The surface this antibody Fv covers is largely helical, with acidic and basic side chains set among small and hydrophobic ones, and it is bordered by loops from both ends of the chain. It belongs to the cytochrome c oxidase copper chaperone of a basidiomycete fungus. All structures and effects on binding described here are predicted by computation, and none has been measured at the bench.

Target sequence: MALTPAEASDPKKNPLNPEGLKPCCVCPETKKLRDECFLFNGSNADSSNGSTDACKDVLEAHKACMRSFGFPV

Starting Fv: VH: QVQLQQSGAELVRPGASVTLSCKASGYNFTYLLMHWVKQTPVHGLEWIGTIFPLPDHTAYNQKFKGKAILTAGKSSSTAYMELRSLTSEDSAVYYCTGEKDDATYWGQGTLVTVSA VL: DVVMTQTPLSLPVSLGDQASISCRSSQSLDLSDVNVRLHWYLQKPGQSPNLLIYKVSNRFSGVPDRFSGSGSGTDFTLKISRVEAEDLGVYFCSQLTLLPVTFGGGTKLEIK

Predicted structure:
């Protein structure tokens, strides 16, 4: 019973996502943390030195939140 | 490393409720995807449900809806599971487990014994 | 629900033997861009399950290299190249790719 991203967005097929939120829009709080982390570190992002590693934890948090809604990420 | 410390063993009567706790350390609790798992000799390991503390979203195995209620205390870095209307079928070891970097980390387990 | 079937249920060995444990899922765990979240655990008597292998083939920190995992689709294998006394216990596979999370029934690795 594998759900595609479209099926995971359909509340009739995915009861873990009853509002039918799309991947772009599910988990706004962790998305905000991710976007803020990238904005804060983006002035350093042209360096080869791991600014994406600085945001690793918030990226993982956003993935974790999406998993709790049944998205197969 | 993520460390999960579970509350102690419970001996309870049928019909009562019990709340188990799972305290996380070594990682930001609000970033931790937490699961609860039941272990019995008859059914092996069974996933009860998951909670993500931000925005405090829960998902349940349909088998355990109405039996288990998952909550989280962000300030205490503690996940909770309430088991309601206990019967002998609920006697088991209950684990919390957390996901970080695609790896899983397990608490030590809490034995719940339901006895008249 | 994805059913995970482990074989054998019991695996008697002598120390130093090679051991192989199979885990089969009732449907393919291969999704488009998603890594297969198939994990292996060892549960020793009186302990919680301990992660050995995550995402099919990645050894968890501190796990000896005599443990290896492989597989894809519906068929997954855990191998132990030389069994030591500390490896005895019950092995479980699990899949976390699709909710509900499901577990294999376990394989008891024990001395002949």
């Amino acid at each position: 019973m594998a759900l595609t991203p479209a099926e995971a967005s359909d509340p009739k097929k995915n009861p873990l996502n009853p509002e039918g939120l799309k991947p772009c829009c599910v988990c706004p709080e962790t998305k905000k943390l991710r976007d803020e982390c990238f904005l804060f570190n983006g002035s350093n992002a042209d360096s080869s030195n791991g600014s994406t590693d600085a945001c690793k934890d918030v990226l993982e948090a956003h993935k974790a939140c999406m998993r709790s809604f049944g998205f197969p990420v | 490393q993520v460390q999960l410390q579970q509350s102690g063993a419970e001996l309870v009567r049928p019909g009562a409720s019990v709340t188990l706790s799972c305290k996380a350390s070594g990682y930001n609790f609000t970033y931790l995807l937490m699961h609860w798992v039941k272990q019995t000799p008859v059914h092996g390991l069974e996933w009860i449900g998951t909670i993500f503390p931000l925005p405090d979203h829960t998902a349940y195995n349909q088998k355990f809806k109405g039996k288990a209620i998952l909550t989280a205390g962000k300030s205490s870095s503690t996940a909770y599971m309430e088991l309601r209307s206990l019967t002998s079928e609920d006697s088991a070891v209950y684990y919390c487990t957390g996901e970080k970097d695609d790896a899983t980390y397990w608490g030590q387990g809490t034995l719940v014994t339901v006895s008249a | 629900d994805v059913v995970m079937t482990q074989t054998p249920l019991s695996l008697p060995v002598s120390l130093g033997d090679q051991a192989s444990i199979s885990c089969r899922s009732s449907q393919s765990l291969d999704l488009s861009d998603v890594n297969v979240r198939l994990h292996w655990y060892l549960q020793k008597p009186g302990q919680s399950p301990n992660l050995l292998i995550y995402k099919v083939s990645n050894r968890f920190s501190g796990v000896p290299d005599r443990f290896s995992g492989s597989g894809s689709g519906t068929d997954f294998t855990l191998k132990i190249s030389r069994v030591e006394a500390e490896d005895l216990g019950v092995y479980f596979c699990s899949q976390l790719t699709l909710l509900p999370v499901t577990f294999g029934g376990g394989t008891k690795l024990e001395i002949k």

Residues are numbered sequentially along each chain, without an antibody numbering scheme. Each design is made from, and compared with, the parent sequence, meaning the best one so far.

The first design makes light-chain R37Y, in CDR-L1, and comes out ahead in the prediction. The starting Fv has no reliable placement on the target, whereas Tyr37 now lies against target Arg67 and hydrogen-bonds to Lys63 and the backbone of Val73. An arginine would plausibly be repelled by this basic patch, while tyrosine offers a neutral ring and a hydroxyl. This becomes the parent sequence.

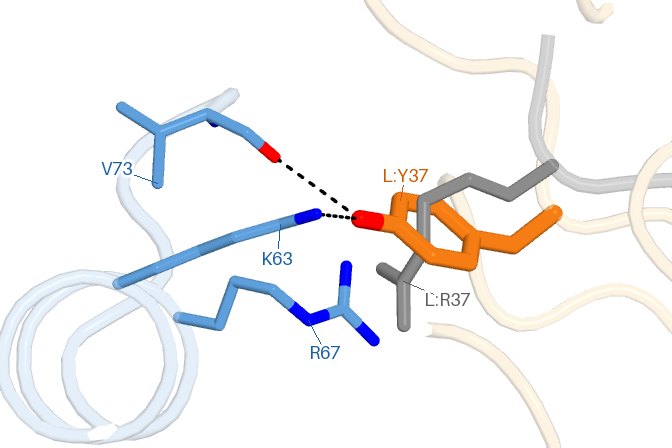
Light-chain R37Y with target Lys63, Arg67 and Val73; in the close-ups the old side chain is gray, the new one orange and the target residues blue. The close-ups each come from a single predicted structure, whose polar contacts are dashed; some don't hold up in repeat predictions, and the text doesn't count them.

Light-chain N35P, in the same loop, is predicted to be harmless but brings no gain. Asn35 only grazes target Lys63 and Val73, and proline still grazes Val73, so there seems little at stake here. The parent sequence stays.

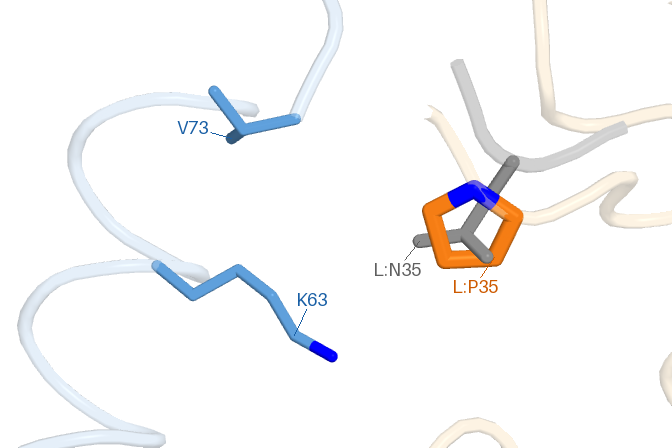
Light-chain N35P with target Lys63 and Val73.

Heavy-chain Y31E, in CDR-H1, is expected to reduce affinity sharply. Tyr31 rests on target Leu33, Asp57, Val58 and Ala61, and with glutamate the Fv can no longer be placed with confidence. The likely cost is losing a ring from a mostly hydrophobic patch, perhaps compounded by a negative charge near Asp57. Tyrosine is retained.

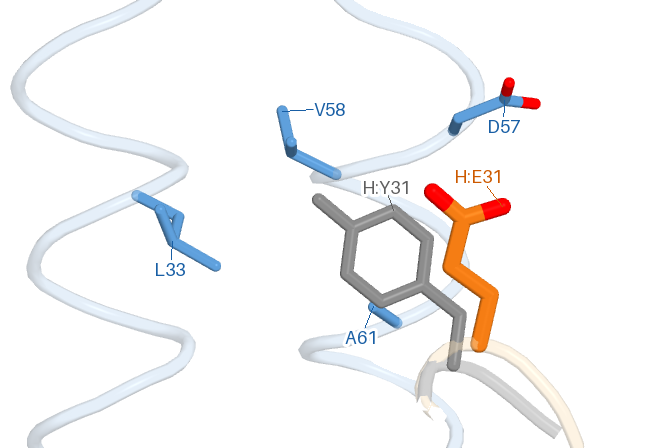
Heavy-chain Y31E, laid onto the parent's pose, with target Leu33, Asp57, Val58 and Ala61.

With light-chain N35Q, the prediction comes out about level. Glutamine gives up the faint contacts of asparagine with target Lys63 and Val73 and finds no lasting partner, which suggests those contacts are worth little. The mutation is not kept.

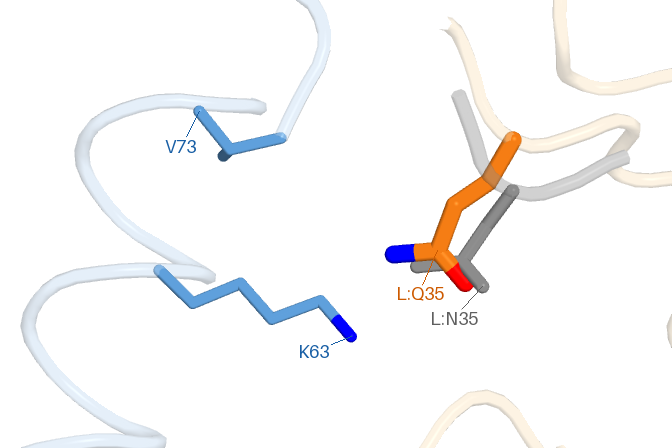
Light-chain N35Q with target Lys63 and Val73.

The next design pairs heavy-chain K100R and D101S, in CDR-H3, and together they are predicted to be helpful. In the parent, Lys100 sits near target Lys56 and Asp101 near target Glu60, each facing its own charge. Arg100 instead brushes target Asp57 and Glu60, while Ser101 keeps the backbone hydrogen bond to Glu60 and adds one through its side chain. The salt bridge to Lys56 passes from Asp101 to heavy-chain Asp102. Target Lys63 loses its bonds to Asp102 and light-chain Tyr37, and heavy-chain Pro55 eases off target Cys65. Relief of repulsion may outweigh those losses, though neither mutation can be credited alone. Both are carried forward.

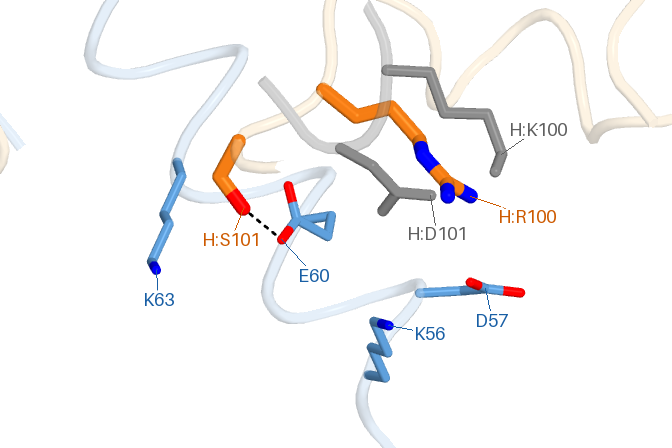
Heavy-chain K100R and D101S with target Lys56, Asp57, Glu60 and Lys63.

Combining heavy-chain H57F with light-chain S28K and L31G puts the design far behind in the prediction. No dependable binding mode remains. In CDR-H2, His57 lies against target Ser68 and Phe69 and hydrogen-bonds to the Ser68 backbone, which a phenylalanine side chain cannot do. In CDR-L1, glycine removes the Leu31 side chain that rests on target Ala2, while Ser28 has no regular partner. The blame cannot be apportioned, and all three are dropped.

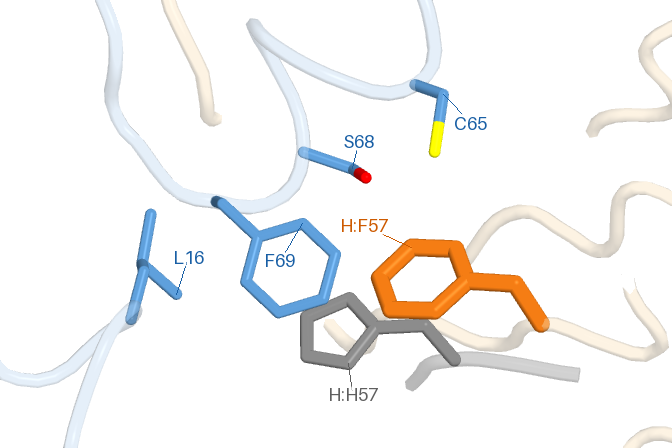
Heavy-chain H57F with target Leu16, Cys65, Ser68 and Phe69.

Heavy-chain Y31H and P55V, made with light-chain Y37F, are expected to reduce affinity. His31 hydrogen-bonds to target Asp57 and still meets Ala61, but lets go of target Leu33 and Val58. Val55 settles against target Glu29, and Phe37 stays on Arg67. Despite some new contacts elsewhere, backbone hydrogen bonds are lost from heavy-chain Ser101 to target Glu60 and from light-chain Leu96 to target Arg67. Poorer coverage by the smaller ring at 31 is one possible cause. The parent sequence stands.

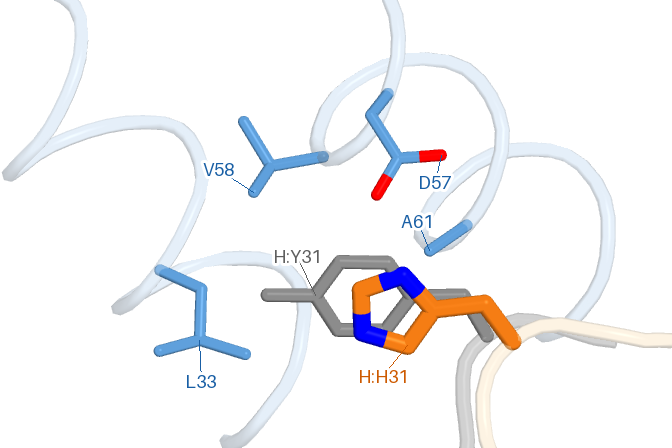
Heavy-chain Y31H with target Leu33, Asp57, Val58 and Ala61.

On its own, heavy-chain H57N is expected to enhance affinity. Like histidine, asparagine hydrogen-bonds to the backbone of target Ser68 and touches Phe69, but it also bonds to the serine's hydroxyl. The compact amide seems a better match for this polar spot, even though heavy-chain Leu54 slips away from target Glu29. Asn57 joins the parent sequence.

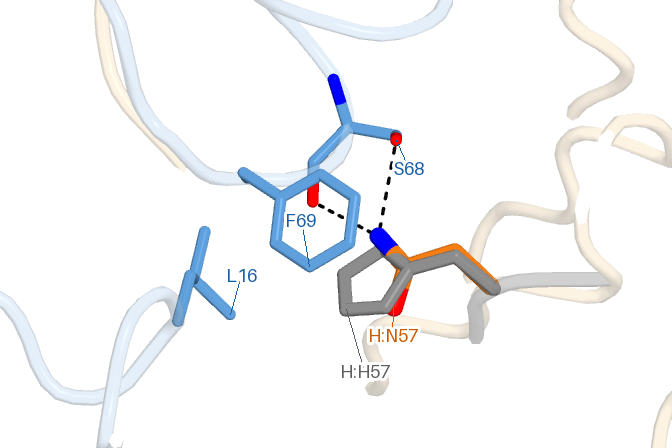
Heavy-chain H57N with target Leu16, Ser68 and Phe69.

A design carrying heavy-chain L54F and P55I plus light-chain N35P comes out ahead in the prediction. In CDR-H2, Leu54 and Pro55 only skim the target. Phe54 now presses on target Glu29, Thr30 and Leu33, and Ile55 on Glu29 and Phe69. Pro35 remains at the fringe of target Val73 and was neutral in an earlier parent, so the gain probably comes from the larger heavy-chain side chains filling space, though their shares are unknown. All three are kept.

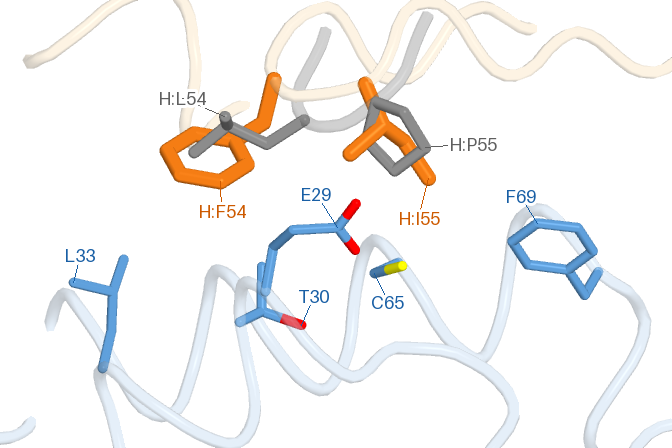
Heavy-chain L54F and P55I with target Glu29, Thr30, Leu33, Cys65 and Phe69.

Heavy-chain F52M and N57Q, both in CDR-H2, are predicted to be very harmful as a pair. Phe52 covers target Thr30, Ala61, Ala64 and Cys65, small residues that leave room for a flat ring, while Asn57 holds target Ser68. The variant has no convincing docked position. Flexible methionine may fill the space poorly, or the longer glutamine may misplace its amide. Neither is adopted.

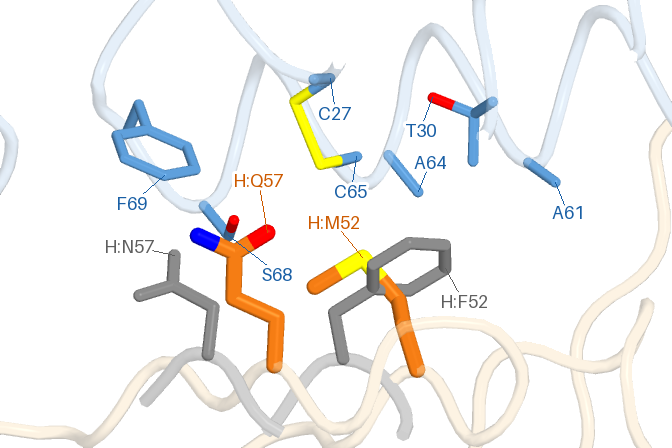
Heavy-chain F52M and N57Q with target Cys27, Thr30, Ala61, Ala64, Cys65, Ser68 and Phe69.

Light-chain S32P and L98Y together are expected to enhance affinity. In CDR-L3, Leu98 touches target Ala2, whereas tyrosine reaches Pro72 as well, spanning the target's terminal loops. Light-chain Leu99 gains a main-chain hydrogen bond with target Met1, and heavy-chain Arg100 a salt bridge with target Asp57. Position 32 makes no sustained contact either way, although proline could stiffen CDR-L1. Both mutations go forward, their contributions unresolved.

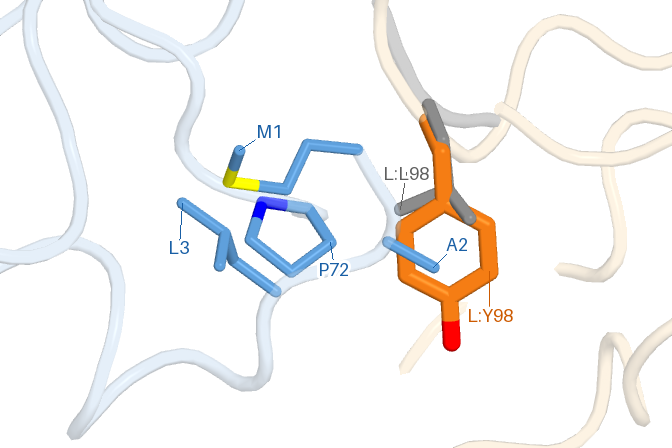
Light-chain L98Y with target Met1, Ala2, Leu3 and Pro72.

Heavy-chain F54V comes out far behind in the prediction. Without the ring that lies across target Glu29, Thr30 and Leu33, the placement of the Fv becomes uncertain. Leucine already made only marginal contact here, and valine is shorter still, so reach appears to matter. Phe54 stays.

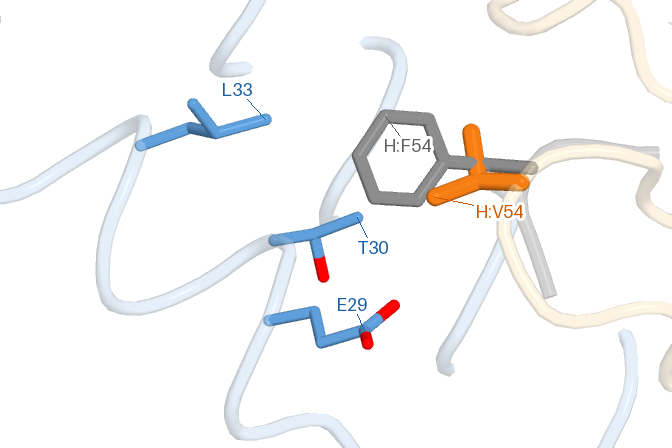
Heavy-chain F54V with target Glu29, Thr30 and Leu33.

In CDR-L3, light-chain T97W is predicted to be harmful. Threonine lightly touches target Arg67 and Pro72, and tryptophan sits more firmly on Pro72. However, light-chain Val34 and Tyr37 lose their packing against target Val73, and heavy-chain Arg100 its salt bridge to target Asp57. The bulky indole may gain its contact by displacing its neighbours, and it is not kept.

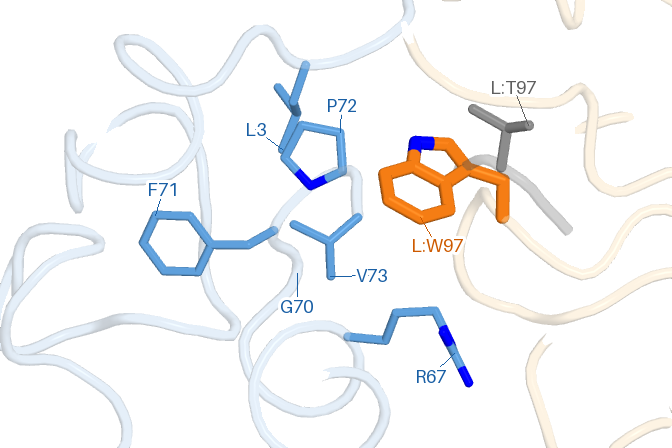
Light-chain T97W with target Leu3, Arg67, Gly70, Phe71, Pro72 and Val73.

Heavy-chain L33I, in CDR-H1, is expected to reduce affinity greatly. Leucine rests on target Ala64 and Ser68, isoleucine on Ala64 and Arg67. Elsewhere some packing is gained, while light-chain Leu99 loses its bond to target Met1. Branching nearer the backbone may fit poorly against the helix, but the contacts do not explain so large a drop. Leucine is retained.

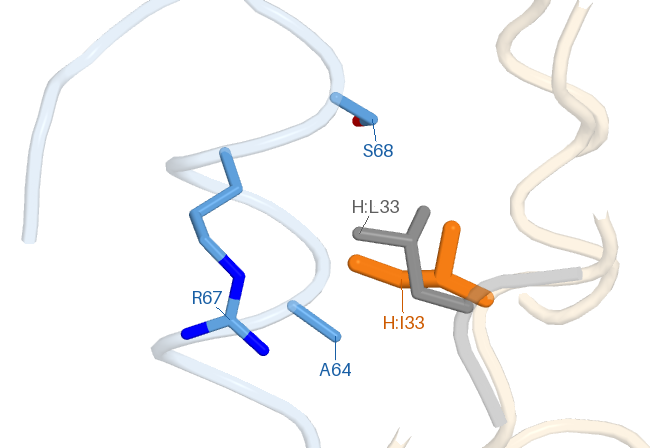
Heavy-chain L33I with target Ala64, Arg67 and Ser68.

With heavy-chain N57D and light-chain L31V, the design falls far behind in the prediction. The aspartate keeps contact with target Phe69 and the Ser68 hydroxyl but loses the bond to the Ser68 backbone, presumably because it cannot donate to a carbonyl. Val31 touches target Pro72 as leucine does. Heavy-chain Leu33 also leaves Ser68, and the salt bridge from heavy-chain Arg100 to target Asp57 breaks. The aspartate is the likelier cause, though untested alone, and both are discarded.

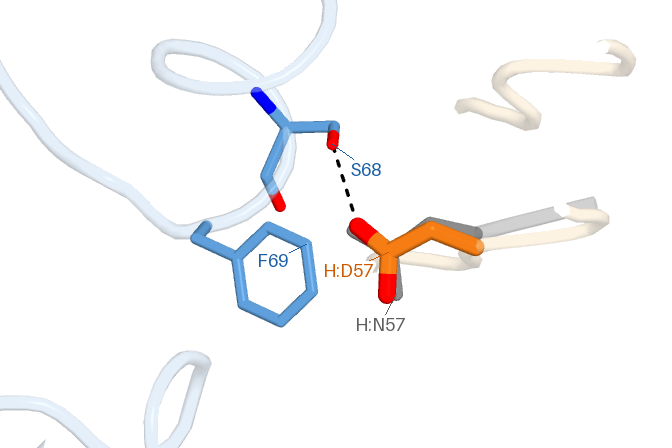
Heavy-chain N57D with target Ser68 and Phe69.

Heavy-chain I55V together with light-chain Y37I is predicted to be harmful. Val55 still meets target Glu29 but falls short of Phe69. Ile37 only brushes target Arg67 and Val73 and lacks the hydroxyl that bonds to the Val73 backbone. Either shortening could account for the loss, and the parent sequence is unchanged.

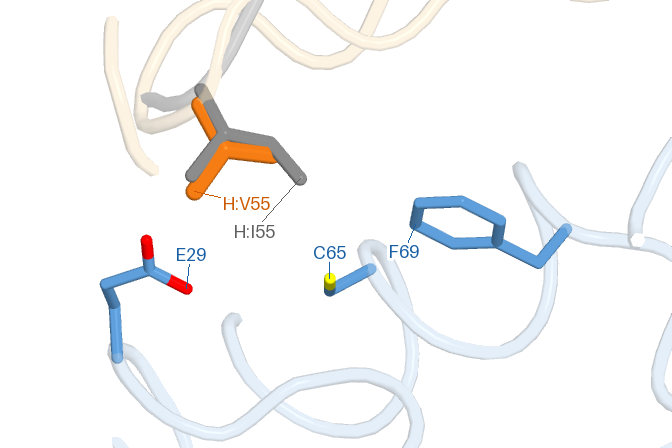
Heavy-chain I55V with target Glu29, Cys65 and Phe69.

Light-chain L29W, in CDR-L1, comes out ahead in the prediction. Neither side chain makes sustained contact with the target, so the effect is presumably indirect, through the shape of the loop. Light-chain Gln27 now meets target Ala2, light-chain Leu31 moves from target Pro72 to Thr4, and heavy-chain Arg100 lies against target Glu60. Light-chain Val34 and Leu99 lose contacts with target Val73 and Met1, respectively, so the exchange does not clearly explain the gain. Trp29 is kept.

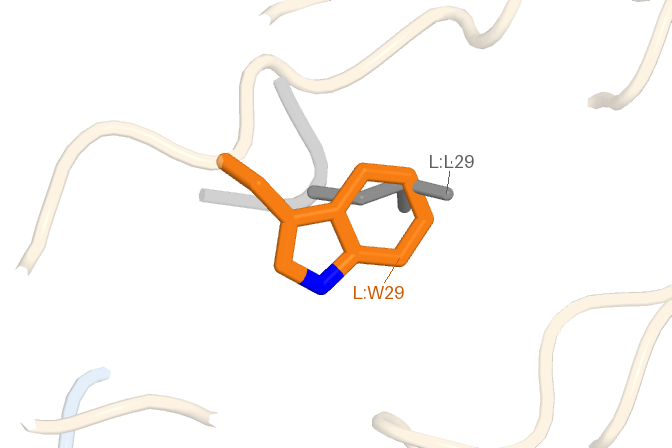
Light-chain L29W, with no target residue near enough to be drawn.

Heavy-chain Y31D is expected to reduce affinity severely. Aspartate touches only target Ala61, abandoning the tyrosine's contacts with target Leu33, Asp57 and Val58. Heavy-chain Tyr27 also stops packing against Asp57, and light-chain Thr97 loses a backbone hydrogen bond to target Arg67. As with glutamate and histidine, a smaller, more polar residue seems unable to cover this patch. The mutation is dropped.

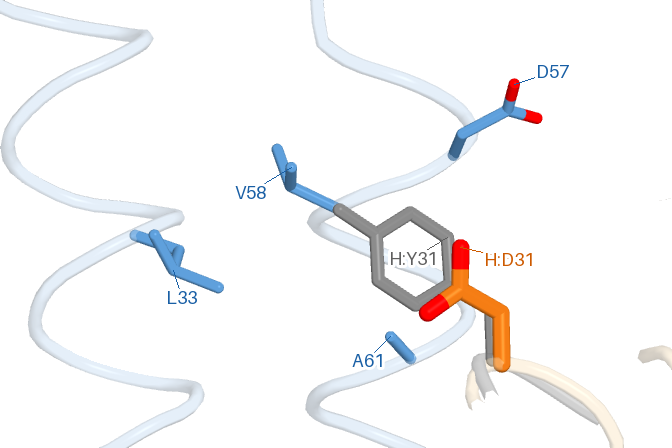
Heavy-chain Y31D with target Leu33, Asp57, Val58 and Ala61.

The best design overall is the one that introduces light-chain L29W. It also carries light-chain S32P, N35P, R37Y and L98Y, and heavy-chain L54F, P55I, H57N, K100R and D101S. It comes out far ahead of the starting Fv in the prediction, with a confidently modelled interface.

Final Fv: VH: QVQLQQSGAELVRPGASVTLSCKASGYNFTYLLMHWVKQTPVHGLEWIGTIFPFIDNTAYNQKFKGKAILTAGKSSSTAYMELRSLTSEDSAVYYCTGERSDATYWGQGTLVTVSA VL: DVVMTQTPLSLPVSLGDQASISCRSSQSWDLPDVPVYLHWYLQKPGQSPNLLIYKVSNRFSGVPDRFSGSGSGTDFTLKISRVEAEDLGVYFCSQLTYLPVTFGGGTKLEIK

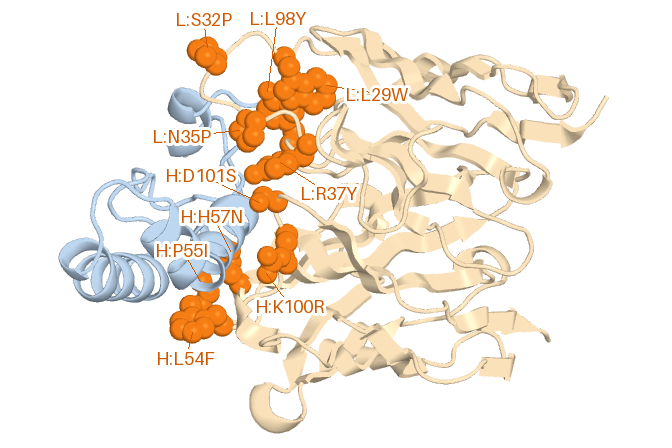
The final complex, with the target in pale blue, the Fv in pale orange and the side chains that differ from the start as orange spheres.

Against this target, the predictions favor large hydrophobic side chains over the helices. On the heavy chain, that means aromatic rings at 31, 52 and 54, covering the area around target Thr30, Leu33, Val58 and Ala61, with isoleucine at 55 reaching target Phe69 and leucine at 33 against target Ala64. Target Ser68 is best served by the short, neutral amide of heavy-chain Asn57. Along target Lys56, Asp57 and Glu60, the favored heavy-chain combination is Arg100, Ser101 and Asp102, while heavy-chain Glu99, never varied, pairs with target Arg67.

On the light chain, the predictions favor tyrosine at 37, against target Arg67 and Val73, and tyrosine at 98, tested only alongside Pro32, between target Ala2 and Pro72. Light-chain Trp29 appears to help indirectly, and position 35 tolerates the substitutions tried. They argue against an acid at heavy-chain 31 and probably 57, valine at heavy-chain 54, isoleucine at heavy-chain 33, tryptophan's bulk at light-chain 97, and a positive charge at light-chain 37, facing the target's Arg67.